# Mutating a minibinder against an Actinomycetota protein-tyrosine-phosphatase

The target is a protein-tyrosine-phosphatase from Actinomycetota.

Target sequence: MPRGRTELVATVCFLCTGNAARSVMARAMFADRSEGHRAVGAGTLVLEGLPMSQRTRTALAAHGLADPDHRSRQFGPDHVDVDLVVAMEPSHVAWIRRHHPEVAARTASLPRLVRDLPAPDVGDLAARVASLDLSSVEVGDWEEVVDPASGDQADFDECATTLNSLVDVLVALVGPGEG

Starting binder sequence: MKEFIKEKAKNPEEVTEKDIKKILKFLLEAAINDNEEDIKMVLELLAKIMKVNKLIDADFLSQIEAILSMKGGKRIDYEDSEDFIEFKKLIKKQ

A model of the two together, with the target as the first chain:
Amino acid sequence: MPRGRTELVATVCFLCTGNAARSVMARAMFADRSEGHRAVGAGTLVLEGLPMSQRTRTALAAHGLADPDHRSRQFGPDHVDVDLVVAMEPSHVAWIRRHHPEVAARTASLPRLVRDLPAPDVGDLAARVASLDLSSVEVGDWEEVVDPASGDQADFDECATTLNSLVDVLVALVGPGEG
Amino acid sequence: MKEFIKEKAKNPEEVTEKDIKKILKFLLEAAINDNEEDIKMVLELLAKIMKVNKLIDADFLSQIEAILSMKGGKRIDYEDSEDFIEFKKLIKKQ
């Protein structure tokens, strides 16, 4: 019987453009399901201090979640020490590589992490992330979490459904923290 | 504000991230003050910037939605802002 692996408490940062939709939903879902890890959200181009949008709030509520204290944050110097940055599309990875190369080795899209992050029994989280060589991998269009581009509620709900499934896998791959 | 907005509209491809944040702040101030003329002026600039810089994604749009929901200092929680509806039409015409 393989022994379960418990990780040191990690901080996972969910990153999108405005910290108002995809990163907000993903962070809330991860925070709800993760055992012992911390989740924060940030954006690449943010007017700080905004609440999440109504459509985001409604989509999140359909999954039984809320985050009334959410205020949008710009990814900046206080985020570079997080253990993992989870991006929603290739352009977010590219933005990190340009503006915060010191965290690029710990940054990948959610779809890439779901595909490639080794299971917890392989090693601790930092070693498993390091094994992916994330600062140099070639990013592709397959790495996009579908953007609810039309701005209609149905697109946000569909995006939330996709994020819900991907985050469940990510939580399992990250593994439980010591709490 | 009006002079800054007019200047940036001349060369939207040269607009920086710092400029975009300032423009979003102007939109917020216009929305809070219920200044329809300023809201429309700023949204027209944002539409040009978004097209040129390929910022048309829901995360950025959601910021604009959140700002416009604060019109008159009151949050509109149950229906779309008319200004946001018109803005979405404007960016689709591009």

Every structure and every verdict on binding here is a computational prediction, with no measurement behind it.

## Step 1: I56→S/L61→I/D80→G

With I56→S/L61→I/D80→G in the binder, predicted affinity is higher, and this design becomes the current lead. L61 only grazed target A149, whereas I61 rests against target S150. Loop residue 56 stays marginal. G80 gives up a salt bridge to target R55, and binder F84 now lies against that arginine. Closer packing may outweigh the lost charge pair, though no single mutation can take the credit.

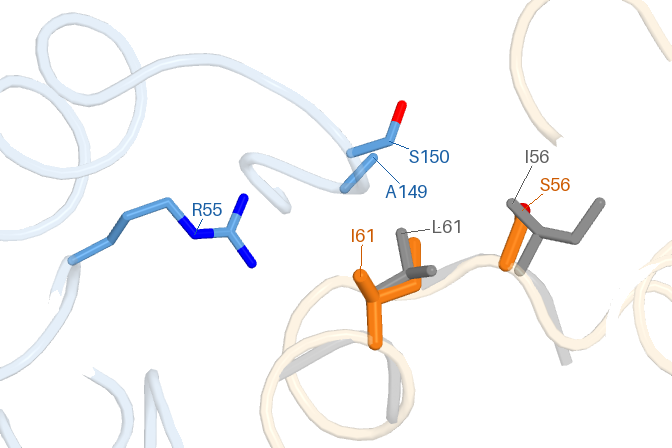
L61→I and I56→S near target R55, A149 and S150, with old side chains gray, new ones orange and target residues blue. Here and below, any dashes link polar atoms that lie close in one sampled model; the text goes by what most predictions agree on, which may be fewer bonds.

## Step 2: L24→D/K25→R

L24→D/K25→R makes the design far less likely to bind, by the model, which cannot place it reliably. In the lead, L24 on helix 2 presses against target L47, while K25 hardly reaches it. A carboxylate facing a leucine is the likelier culprit, since it would shed water without finding a polar partner.

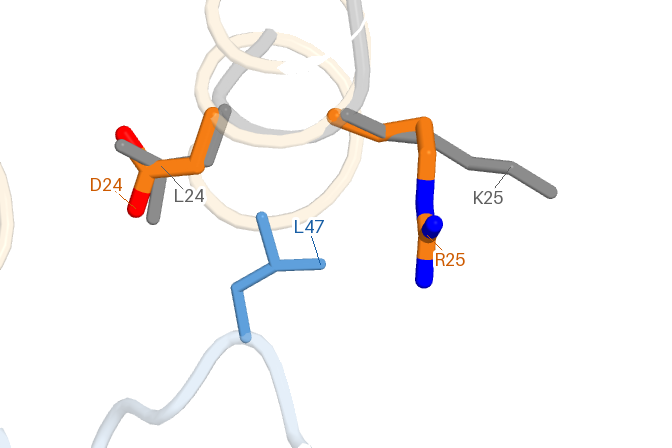
L24→D and K25→R beside target L47.

## Step 3: L28→F/D59→E/I61→M

The modelled interaction gets much weaker with L28→F/D59→E/I61→M. F28 extends from target L47 to L50, and M61 still meets target S150. On helix 4, D59 sits against target C16 and T17 and forms a salt bridge with R22. The longer E59 hydrogen-bonds to the target backbone from A20 to R22 but loses that bridge, which binder D57 picks up. This pocket may suit aspartate's shorter reach, although the contacts alone hardly explain so large a drop.

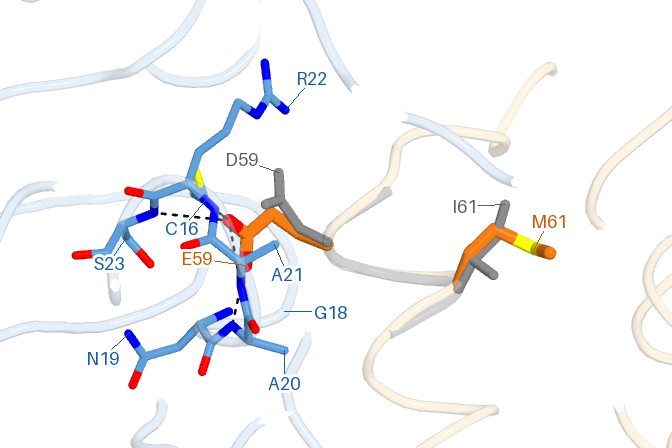
D59→E and I61→M, with target C16 and the stretch from G18 to S23.

## Step 4: K21→L/E65→R

K21→L/E65→R is far inferior by the score. L21 lies against target L45 and V46 but cannot make the lysine's hydrogen bond to Q74. E65 had a hydrogen bond to target S53 and a salt bridge to R55; R65 instead brings positive charge close to R55. That repulsion is a plausible cost, even with binder E79 taking over the bridge, and binder I61 and F84 also lose their packing.

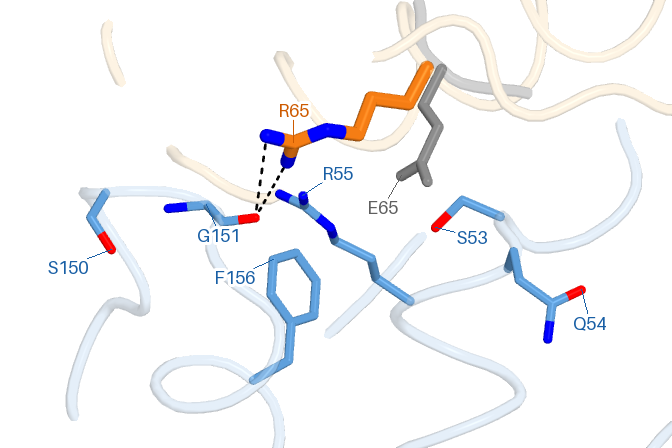
E65→R among target S53, Q54, R55 and G151.

## Step 5: I67→P/K88→E

Predicted affinity is far lower for I67→P/K88→E, and no dependable pose emerges. I67 covered target L50 from helix 4, where proline would be expected to disrupt the backbone. K88, on helix 5, lay near target R55 and paired with D152, which glutamate could repel. Either mutation might be responsible.

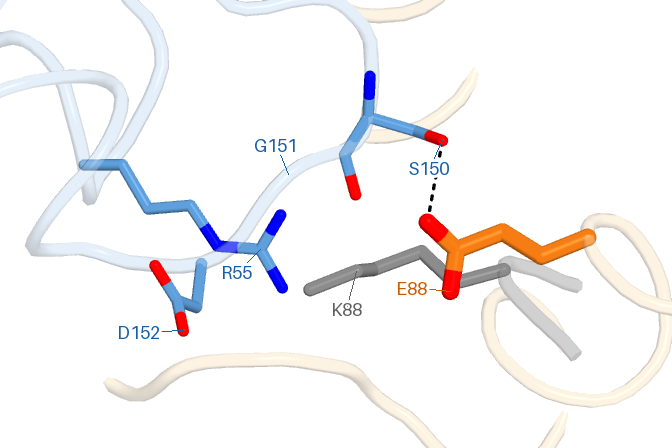
K88→E near target R55, G151 and D152.

## Step 6: A58→I/M70→F

A58→I/M70→F strengthens the modelled interaction, and both mutations go forward in a new lead. A58, early in helix 4, touched target P148 and A149. I58 keeps its backbone hydrogen bond to target D147 and reaches A21, R22, F156 and C159, apparently filling a largely hydrophobic recess. F70 settles on target P51, where methionine had no lasting contact; aromatic rings often stack well on proline. Binder D57 also gains a salt bridge to target R22.

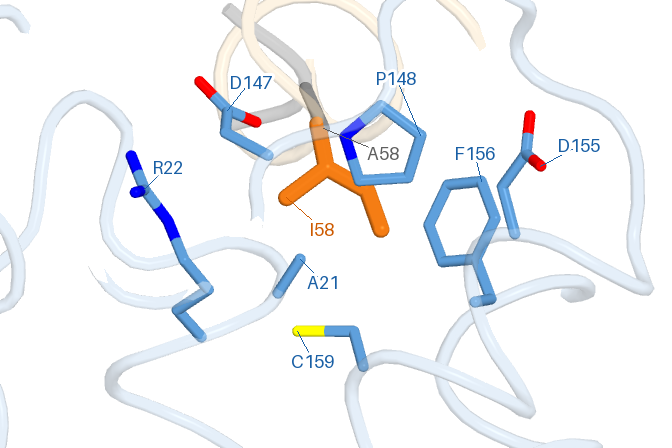
A58→I among target A21, R22, D147, F156 and C159.

## Step 7: I58→T/E79→R/K92→V

By the model, I58→T/E79→R/K92→V is less likely to bind than the current lead. T58 adds hydrogen bonds to target D147 and P148 and still meets F156, but lets go of A21, R22 and C159. V92 drops the lysine's salt bridge to target D152, and residue 79 is peripheral in either form. The new polar contacts seem not to repay these losses.

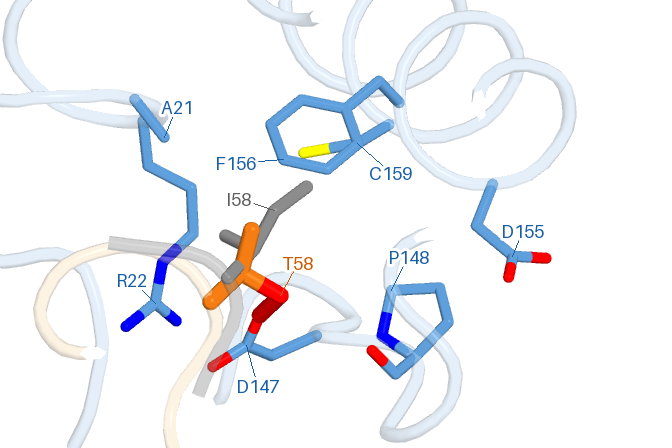
I58→T with target A21, R22, D147, P148 and F156.

## Step 8: L24→Y/L55→V/R75→L

Predicted affinity falls sharply with L24→Y/L55→V/R75→L. Y24 still meets target L47, but the shorter V55 no longer reaches target L45. In the loop after helix 4, L75 stays on target P51 and removes a like charge near R57, yet forfeits the arginine's hydrogen bond to the M52 backbone. The lost contacts may matter, as may tyrosine's bulk.

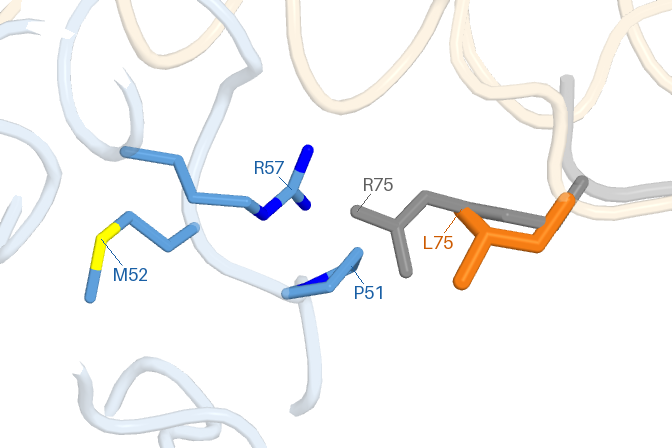
R75→L beside target P51, M52 and R57.

## Step 9: E17→G/L24→A/E79→N

E17→G/L24→A/E79→N scores far below the lead, leaving the binder without a convincing pose. E17 lay against target L45 and hydrogen-bonded to W95, and L24 covered target L47. Trimming both probably strips away much of helix 2's hold, and glycine may loosen the helix itself. E79 had only a glancing contact to lose.

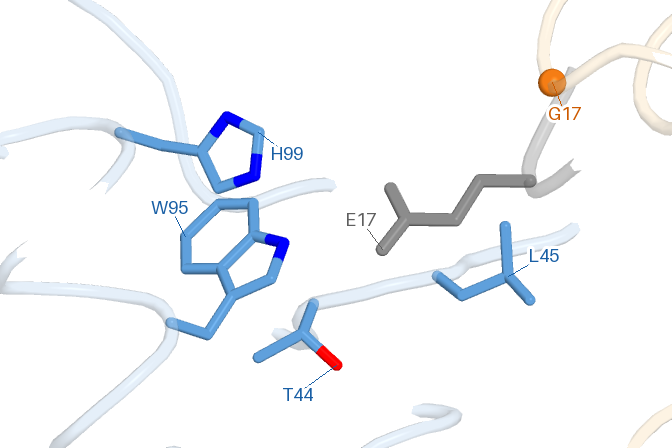
E17→G near target T44, L45, W95 and H99.

## Step 10: I20→L/I58→D/I61→L

The modelled interaction is much weaker after I20→L/I58→D/I61→L. L20 preserves the contact with target L45. D58 retains only target F156 from the isoleucine's recess, and introduces negative charge near target D147 and D155. L61 slips off target A149 and G151. As with threonine, the result suggests that position 58 prefers a hydrophobic side chain, though neither variant tests this alone.

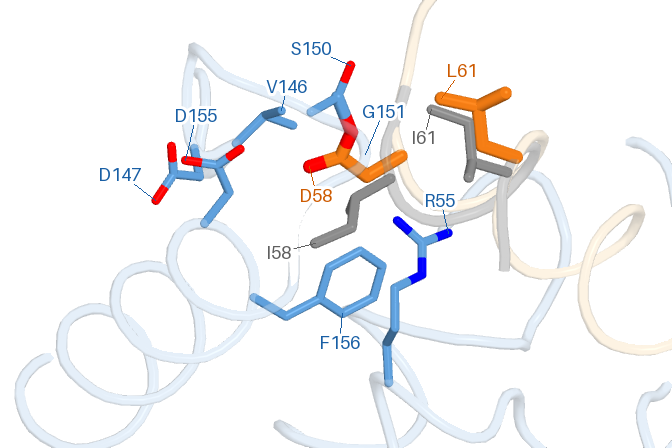
I58→D and I61→L near target D147, G151, D155 and F156.

## Step 11: K21→D/D57→S

For K21→D/D57→S, predicted affinity is lower. D21 loses the lysine's contacts with target L45 and Q74. In the loop before helix 4, S57 gives up a hydrogen bond to target T17 and the salt bridge to R22, while easing the like-charge crowding by E89 and D147. Binder E17 also releases target L45 and W95, so a looser helix 2 may contribute.

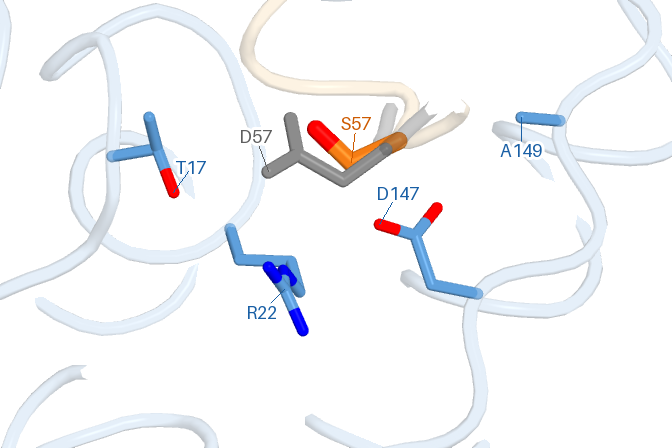
D57→S with target T17, R22, D147 and A149.

## Step 12: I61→L/Q63→F

The model rates I61→L/Q63→F much less likely to bind and finds no trustworthy placement for it. Q63 hydrogen-bonds to the backbone of target L45 and L47 and leans on L50. Phenylalanine cannot make those bonds and would probably bury the backbone groups unpartnered. Replacing I61 puts its contacts with target A149 and G151 at risk too.

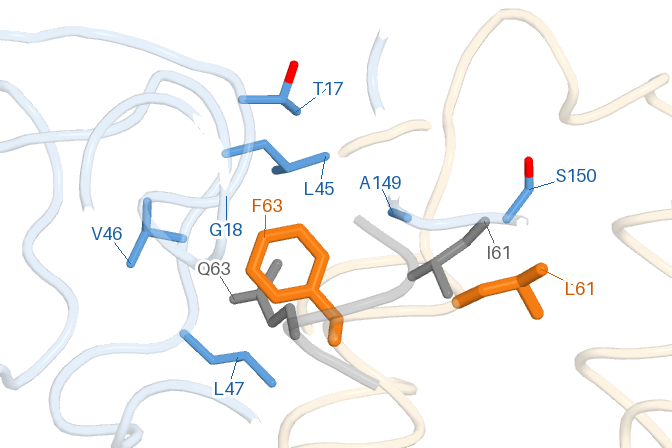
Q63→F and I61→L, with target L45, V46, L47, A149 and S150.

## Step 13: L55→K/D57→S

L55→K/D57→S is greatly inferior by the score. Neither new loop residue holds a contact, so L55's packing on target L45 disappears along with D57's bonds to target T17 and R22. Binder E17, L28 and I58 also lose contacts, with target W95, L47 and A21 respectively, suggesting that the disturbance spreads well beyond the loop.

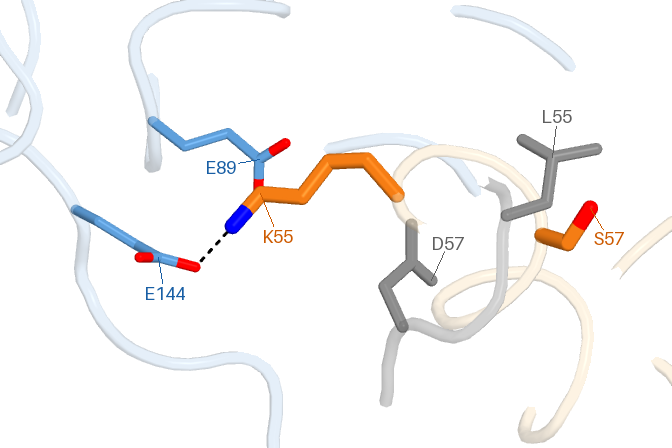
D57→S and L55→K near target E89 and E144, with the old binder laid onto the new pose.

## Step 14: A66→Y/F70→M/R75→L

With A66→Y/F70→M/R75→L, the modelled interaction weakens greatly. A66 touched target S53, and Y66 spreads over L50 and P51 as well. However, M70 and L75 no longer sit firmly on target P51, the hydrogen bond to the M52 backbone goes, and binder Q63 leaves target L50. Tyrosine may crowd its neighbours, or simply fail to replace what F70 and R75 supplied.

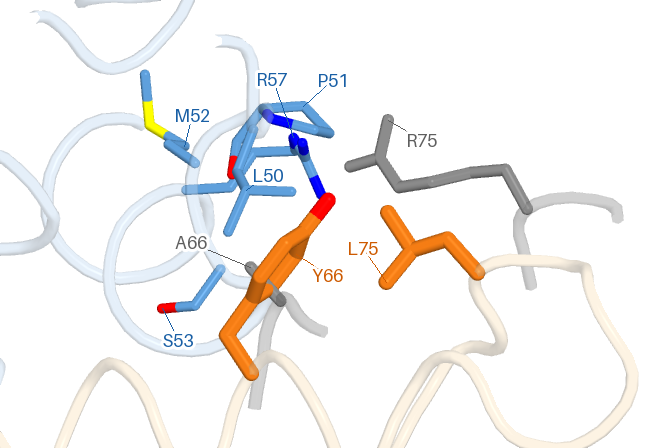
A66→Y and R75→L along target L50, P51, M52 and S53.

## Step 15: S62→A/K88→L

Predicted affinity rises with S62→A/K88→L, and the pair joins the current lead. A62 stays against target A20 and F156 while shedding serine's hydrogen bonds to A20, S53 and T56. L88 remains on target G151, giving up the D152 salt bridge but also the like charge beside R55. Binder S56 and E65 gain hydrogen bonds to the backbone of target A149 and Q54, respectively. Alanine's preference for helices and the relief of repulsion could both help.

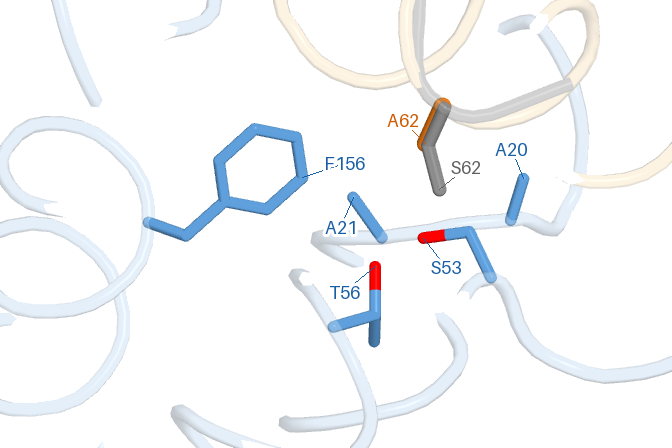
S62→A among target A20, S53, T56 and F156.

## Step 16: K18→E/A62→F/A66→T

K18→E/A62→F/A66→T is inferior to the lead by the score. Residue 18 makes no lasting contact either way. F62 leaves target A20 and extends to S53, R55 and G151, while T66 moves from target S53 to P51. Binder I58 loses target A21 and R22, which suggests that the added bulk pushes helix 4 out of its seat.

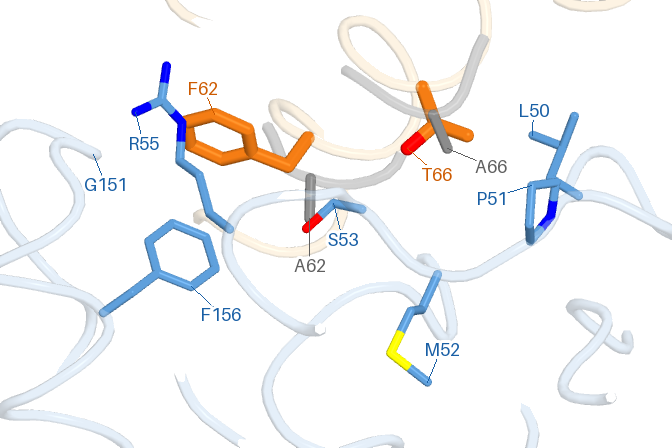
A62→F and A66→T with target P51, S53, R55, G151 and F156.

## Step 17: D57→R/F60→M

D57→R/F60→M leaves predicted affinity about the same, so the lead stands. R57 exchanges the aspartate's bonds to target T17 and R22 for hydrogen bonds to D147 and A149. M60 meets target T17, where phenylalanine met L45. Binder S56 and L55 take up contacts with target T17 and L45, respectively, which may compensate. Aspartate therefore looks replaceable here when other contacts fill in.

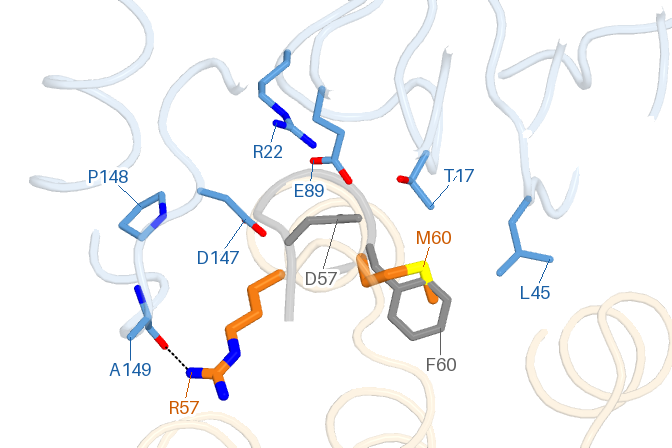
D57→R and F60→M near target T17, R22, L45, D147 and A149.

## Step 18: L24→M/K25→Q/E79→S

The modelled interaction is essentially unchanged by L24→M/K25→Q/E79→S, and these mutations are not kept. M24 covers target L47 as leucine did, Q25 moves closer to the same residue, and position 79 stays off the target. A flexible hydrophobic side chain of similar size seems acceptable at 24.

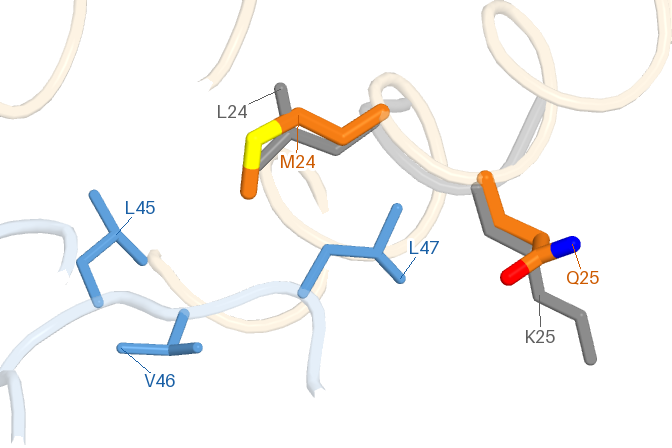
L24→M and K25→Q beside target L45, V46 and L47.

## The final design and what the target wants

The best design is the lead from step 15, carrying I56→S/A58→I/L61→I/S62→A/M70→F/D80→G/K88→L. Its predicted affinity is far higher than at the start, and the interface is modelled with confidence.

Final binder sequence: MKEFIKEKAKNPEEVTEKDIKKILKFLLEAAINDNEEDIKMVLELLAKIMKVNKLSDIDFIAQIEAILSFKGGKRIDYEGSEDFIEFLKLIKKQ

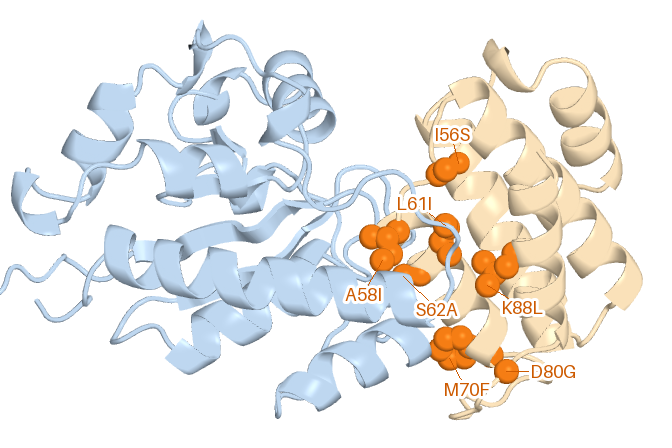
The whole final complex, with the target pale blue, the binder pale orange and the side chains that differ from the start as orange spheres.

Because the mutations came in groups, preferences at single positions are inferences. The predictions favor a closely fitted helix 4 as the core of the interface. There the binder does best with aspartate at 59 against target C16, T17 and R22, isoleucine at 58 beside target A21 and F156, isoleucine at 61 on target A149 and G151, and small residues at 62 and 66. Binder Q63 satisfies the backbone of target L45 and L47, E65 pairs with target R55, and I67 and F70 cover target L50 and P51.

Around that core, the predictions favor leucine or methionine at binder position 24 over target L47, with E17 and K21 long enough to cross target L45 and reach W95 and Q74. Binder position 57 takes aspartate, or arginine alongside M60. Binder R75 is worth keeping by target P51, as are F84 on target R55, L88 on G151 and K92 paired with D152.

The model argues against polar residues at binder position 58, charge or truncation at 24, serine at 57, proline within helix 4, bulk at 62 or 66, an aromatic at 63, and positive charge facing target R55. Extra hydrogen bonds and broader contact do not reliably raise predicted affinity; they appear to count for less than keeping helix 4 seated.